Target, a bacterial DUF3108 domain-containing protein: MVEIDEPVGVVATFYQGRIRPLKFRWGDRVIPVKSVTYQWIRQDGFKRLYFFSVTDGKTLYNLSYDGDTLTWRLEAVETERG

Starting binder, a 119-residue nanobody: QVQLVESGGGLVQAGGSLRLSCAASGSSISDYSMGWYRQAPGKQRELVAAILRNGFTIYADSVKGRFTISRDNAKNTVYLQMNSLKPGDTAVYYCNLQRITDDDFEQYWGQGTQVTVSS

Modelled complex:
């Protein structure tokens, strides 16, 4: 995984306690979320961060959502080779 | 219904190694992503490692280079090889299994296995 640590814009749904990222913008690129492959929560003091490992079919992206600031970051990227 | 049973925990000296196993029943693990979490007393549960259904792995920074997650689909089992153990690795380790679709979020947890690292 290559660390990126950049803010990104994400279109997501929030329904019945579930957060589902659907696509995100990274620079000039709009990347579709083909699937969410894993998710986890990290509590950091009073801040709760929601992490999503997602793929567009070729590349794996780790996204985070900060429920206090309502902002998203691209944490890391890794190219799928298979 | 998927059931997960962890094993392989115990007491070990600092610098030692342990291998945790998580045996699944009720469904094949090949369609799932799987992870190991740990929780020390007074701390929040944290992701240690995950192995995704496409084979990619995720590691917490604190364990990179020391721990290795792997899976054996034929044995329906996930492993966590823990080397160079430190007292700070002392925790209950939980196996987690996830399958995420547009319509559903399946998640299963094991009961946990204690790992204690003595100085």
């Amino acid at each position: 995984m290559v660390e990126i640590d950049e803010p990104v814009g994400v279109v997501a749904t929030f329904y019945q306690g579930r957060i589902r990222p659907l696509k995100f913008r990274w620079g000039d690129r709009v990347i579709p979320v083909k699937s969410v492959t894993y998710q986890w929560i990290r509590q950091d003091g009073f801040k709760r961060l929601y992490f999503f490992s997602v793929t567009d079919g070729k590349t794996l992206y780790n996204l985070s959502y900060d429920g206090d600031t309502l902002t998203w970051r691209l944490e890391a990227v890794e190219t799928e080779r298979g | 219904q998927v059931q997960l049973v962890e094993s392989g925990g115990g007491l070990v000296q600092a610098g030692g190694s342990l291998r945790l196993s998580c045996a699944a029943s009720g469904s094949s693990i090949s369609d799932y992503s799987m992870g190991w979490y740990r929780q020390a007393p007074g701390k929040q549960r944290e992701l240690v490692a995950a192995i995704l259904r496409n084979g990619f792995t995720i590691y917490a920074d604190s364990v990179k280079g020391r721990f290795t997650i792997s899976r054996d689909n034929a044995k329906n089992t996930v492993y966590l090889q823990m080397n160079s153990l430190k007292p700070g690795d002392t925790a209950v380790y939980y196996c987690n299994l996830q399958r995420i679709t547009d319509d559903d979020f399946e998640q299963y947890w094991g009961q946990g296995t204690q790992v204690t690292v003595s100085s």

The site is mostly strands, centered on target V36 to W40, with target R18, R20, L60 and the loop around E80 nearby. Nanobody CDR1, CDR2, CDR3 and framework residues all contribute. Numbering is sequential along each chain rather than by an antibody scheme, and residues are the binder's unless marked as the target's. All structures and effects are computed, not measured.

Given I58M and D102K, the first design is expected to surpass the starting nanobody in binding. In CDR2, M58 lies against target W40 as isoleucine did. In CDR3, K102 gives up a salt bridge and a backbone hydrogen bond to target R20 but keeps its backbone bond to target R18. These contacts do not explain the gain. Both substitutions are carried forward.

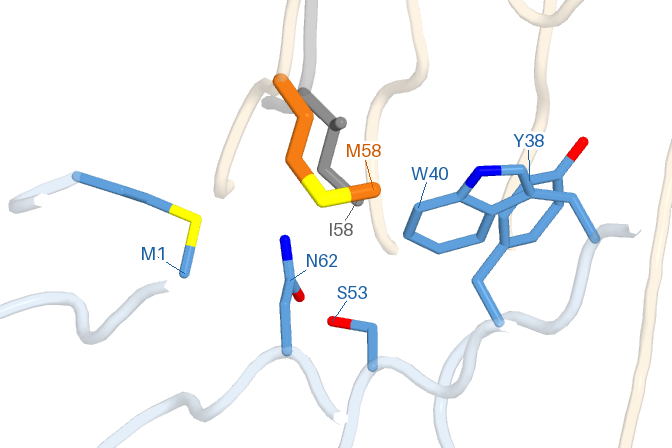
I58M beside target Y38 and W40, with the old side chain gray, the new one orange and target residues blue. Only one of the repeated predictions is pictured each time, with dashes for its possible hydrogen bonds; the text counts only contacts that most of the models share.

Carrying N96V, the nanobody is predicted to be a much weaker binder than the best design so far. N96, at the base of CDR3, hydrogen-bonds to target Y38. Valine has no polar group to do so, and framework Y37 also stops packing against that tyrosine. This single change suggests that target Y38 needs a polar partner here.

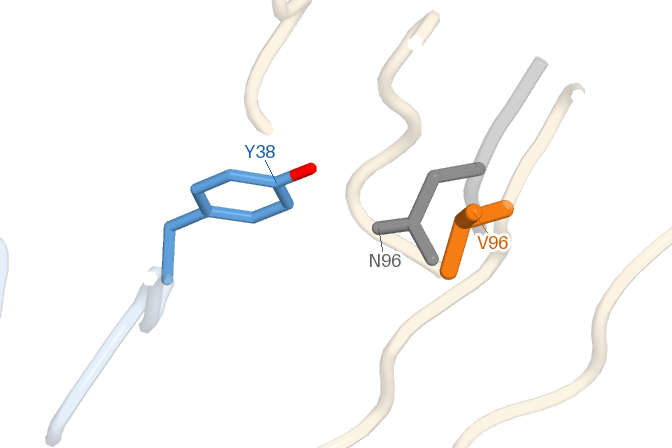
N96V beside target Y38.

The M34A, G35A and R53T design is predicted to be stronger than the best design so far. In CDR1, the added methyl of A35 rests on target Y38, which glycine only grazed, while L47 and A50 lose contact with it. A34 and T53 shed marginal contacts. Closer packing at position 35 may help, though its effect is not isolated. All three are retained.

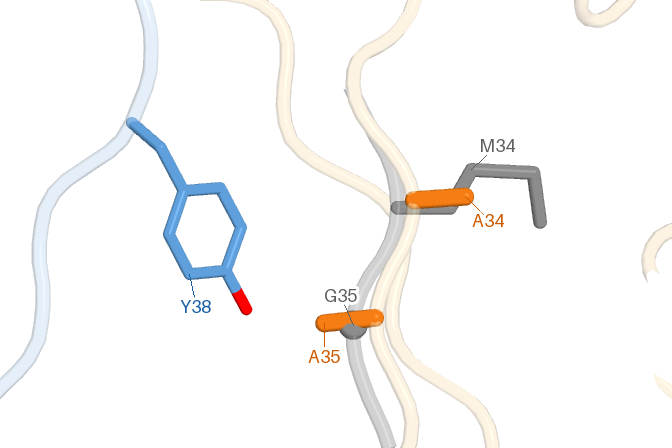
G35A and M34A near target Y38.

With S33N and D104G, the design is expected to fall far short of the best design so far, and no reliable binding pose emerges. S33 in CDR1 had bonded to the backbone of target T37 and packed against target Y38, whereas D104 only brushed target R18. Asparagine may fit poorly, or glycine may loosen CDR3.

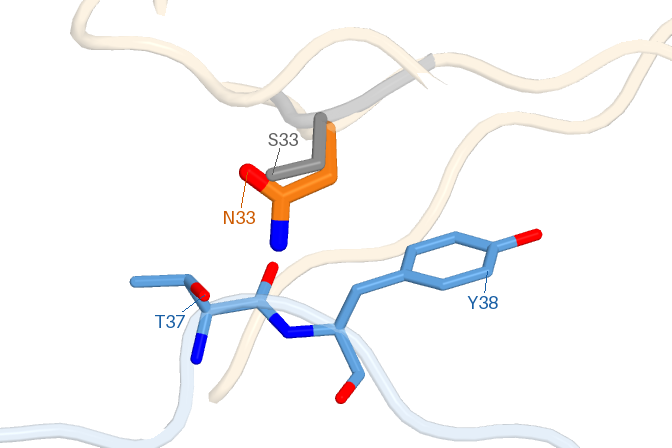
S33N, laid onto the earlier design's pose, with target T37 and Y38.

Carrying T101W, K102Q and D104W, the nanobody is predicted to be a weaker binder than the best design so far. W101 keeps the backbone bond to target R18, Q102 shifts its own from target R18 to R20, and W104 remains peripheral. Neither tryptophan gains appreciable packing, so their bulk appears to offer little.

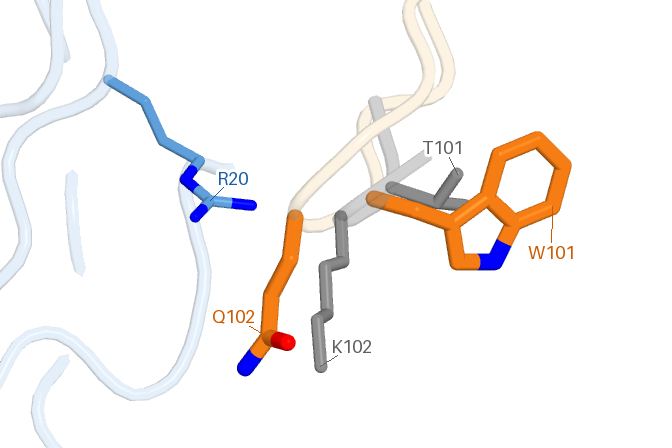
K102Q and T101W with target R20.

The F56Y and Q98Y design is predicted to be much the weaker binder, and its placement is uncertain. F56 in CDR2 had packed against target L60 and E78. Q98 in CDR3 had lain along target Y38 and Q39, bonding to the latter's backbone. Tyrosine adds a hydroxyl to the first contact and removes the amide from the second, and either could be responsible.

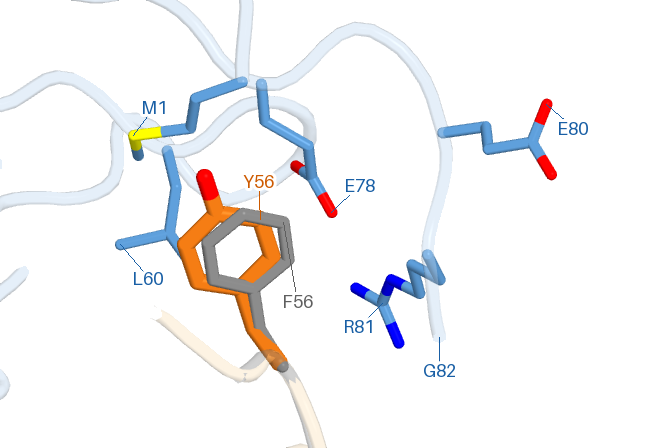
F56Y, overlaid on the earlier pose, near target L60, E78 and E80.

Given F56G, Q98R and D104N, binding is expected to fall well below that of the best design so far, with no dependable pose. Glycine removes the ring that covered target L60, and arginine puts a longer, charged side chain where Q98 met the target backbone. Both are plausible causes, and N104 cannot be excluded.

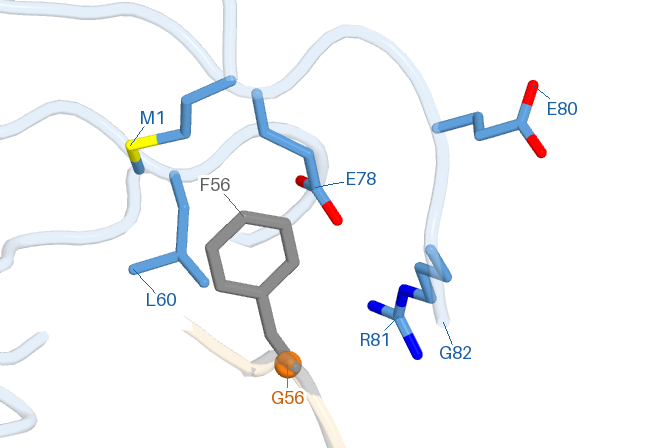
F56G, overlaid on the earlier pose, near target L60 and E78.

Carrying T101F and F105A, the design is modeled as weaker than the best design so far. F101 preserves the backbone bond to target R18. Alanine at 105, however, loses the packing that phenylalanine made against target R18 and Q39, which is the likelier cost.

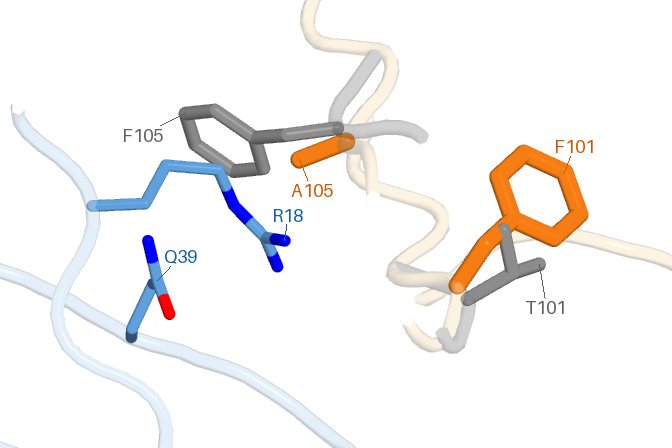
F105A and T101F with target R18 and Q39.

The L52E, F56M and F105L design is predicted to bind far more weakly, and the model cannot place it with confidence. L52 in CDR2 had sat against target Y38 and L60, a largely nonpolar patch likely to disfavor a carboxylate. The other substitutions remove two aromatic rings from the interface, so the causes cannot be separated.

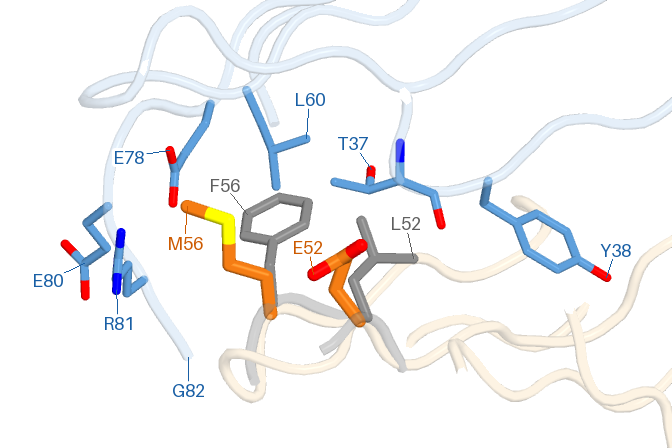
F56M and L52E, overlaid on the earlier pose, with target Y38, L60 and E78.

Given S33F and F56Y, the design is expected to trail the best design so far by a wide margin, again without a settled pose. Phenylalanine cannot make serine's hydrogen bond to target T37 and may crowd target Y38. F56Y, however, also appeared in an earlier poor design.

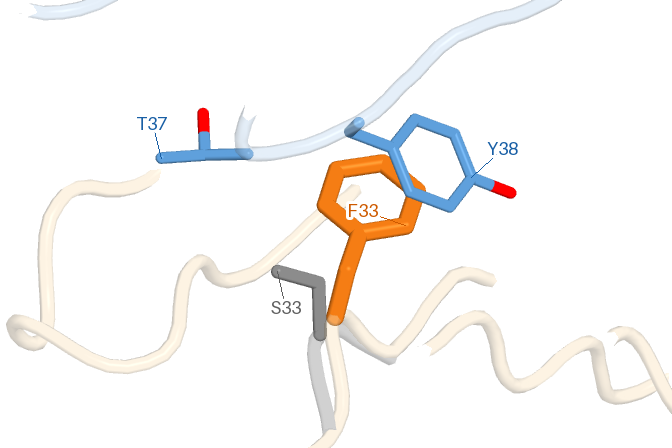
S33F, overlaid on the earlier pose, with target T37 and Y38.

Carrying F56Y and I100Y, the nanobody is computed to be much weaker than the best design so far. Y56 still meets target L60 but exchanges target E78 for M1. In CDR3, I100 had packed against target V36, Y38 and Q39. Tyrosine keeps only the first, and T101 loses its backbone bond to target R18, suggesting that the ring displaces the loop.

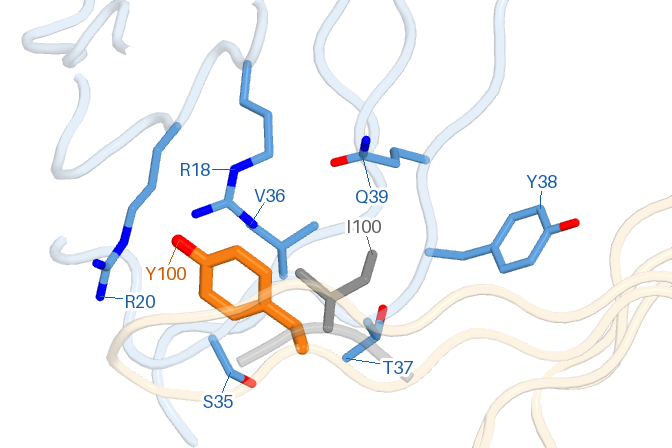
I100Y among target R18, V36, Y38 and Q39.

The K102S design is predicted to be neither stronger nor weaker than the best design so far, which keeps its lysine. Serine makes the same backbone bond to target R18, so the positive charge appears dispensable.

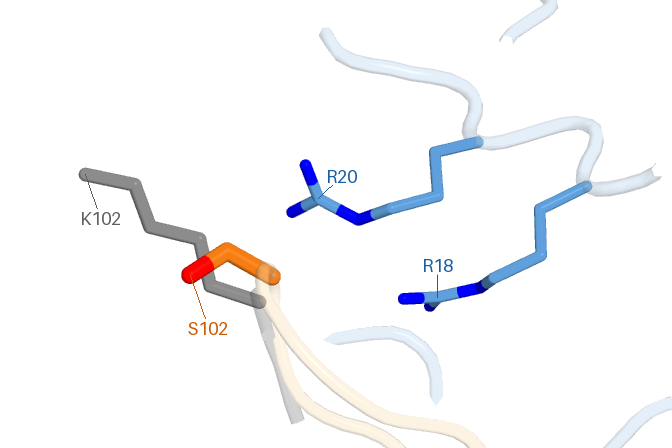
K102S near target R18 and R20.

Given N54R, F56H and D104R, the design is expected roughly to equal the best design so far. N54 in CDR2 only skimmed target L60, whereas R54 bonds to the backbone of target G82. H56 preserves the ring packing on target L60 and E78 and adds a hydrogen bond to the latter, while R104 stays peripheral. The new bonds bring no net gain, and the substitutions are not kept.

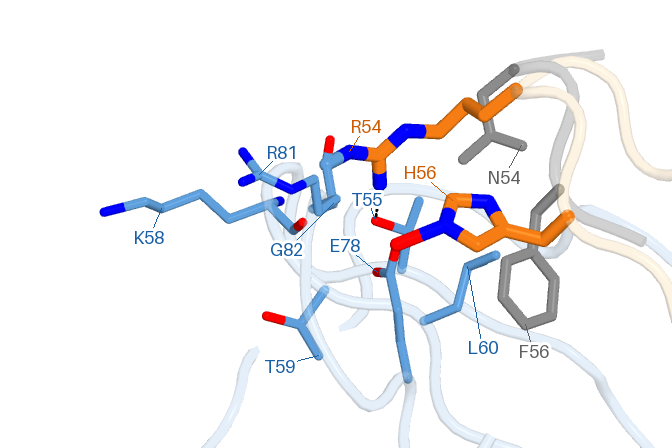
F56H and N54R with target L60, E78 and G82.

Carrying N54A alone, the nanobody is expected to be a stronger binder than the best design so far. Alanine itself scarcely reaches target R81, but G55 gains a backbone-to-backbone bond with target G82, and F56 now packs on target R81. Framework Q44 also bonds to the backbone of target Q43, while F105 leaves target R18. The smaller side chain may let CDR2 settle against the target loop. It is carried forward.

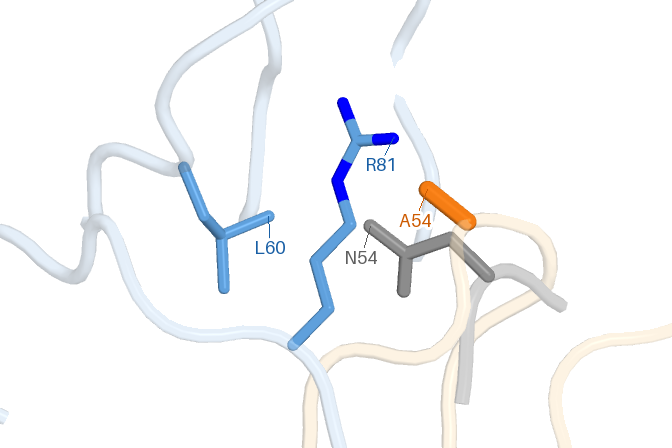
N54A near target L60 and R81.

The T53L and F56A design is predicted to be weaker than this new best. F56 had contacted target T59, L60 and E78 through R81, whereas alanine only grazes target L60 and E78. L53 finds no lasting contact, and the bond between G55 and target G82 disappears. Loss of the ring is the likelier cause.

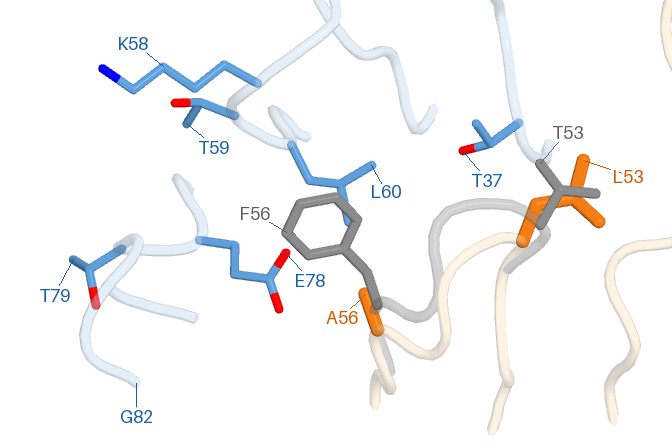
F56A and T53L with target T37, L60, E78 and G82.

Given A54Q and D104G, the design is expected to fall far short of the best design so far and has no credible pose. A54 and D104 lay at the margins, by target R81 and R18 respectively. Bulk alone is a doubtful explanation, since R54 was accommodated earlier. Both designs containing D104G lose their pose, which points to CDR3 flexibility without proving it.

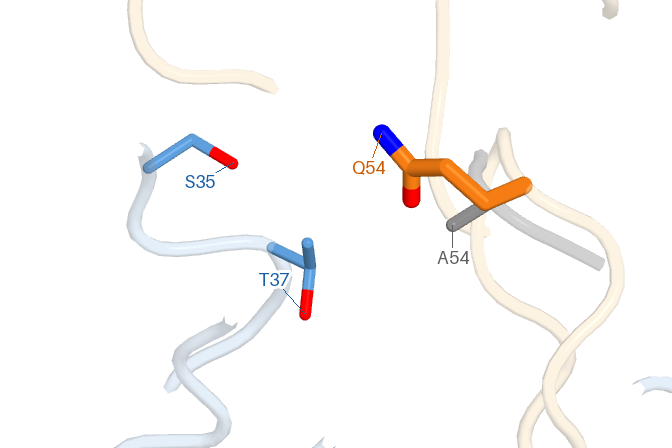
A54Q, overlaid on the earlier pose, with target S35 and T37.

The best design overall carries M34A, G35A, R53T, N54A, I58M and D102K. It has a confidently modeled interface and is predicted to bind far better than the starting nanobody.

Final sequence: QVQLVESGGGLVQAGGSLRLSCAASGSSISDYSAAWYRQAPGKQRELVAAILTAGFTMYADSVKGRFTISRDNAKNTVYLQMNSLKPGDTAVYYCNLQRITKDDFEQYWGQGTQVTVSS

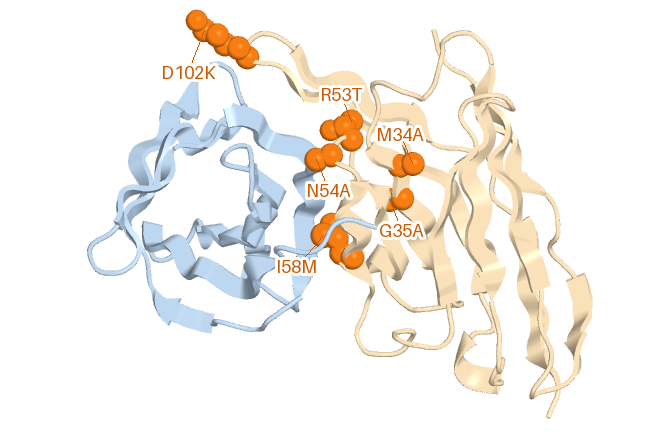
The final complex, with the target pale blue, the binder pale orange and side chains that differ from the start as orange spheres.

The predictions favor a binder that surrounds target Y38, with hydrogen bonds from N96 and Y37 and close packing from A35, L52, Q98 and I100. S33 and Q98 supply polar groups to the target strand's backbone, while L47 and M58 provide nonpolar cover for target W40. In CDR2, they favor alanine at 54 and phenylalanine at 56 against target L60 and the adjoining loop, with histidine tolerated at 56 in one combination. In CDR3, positions 101 and 102 hold target R18 and R20 through the backbone, so lysine or serine serves at 102, and F105 covers target Q39.

The clearest change to avoid is loss of the hydrogen bond at 96. With less certainty, because they were tested only in combinations, the predictions also disfavor larger residues at 33, 98, 100 and 101, a negative charge at 52, tyrosine at 56, glycine at 104, and removal of the rings at 56 and 105.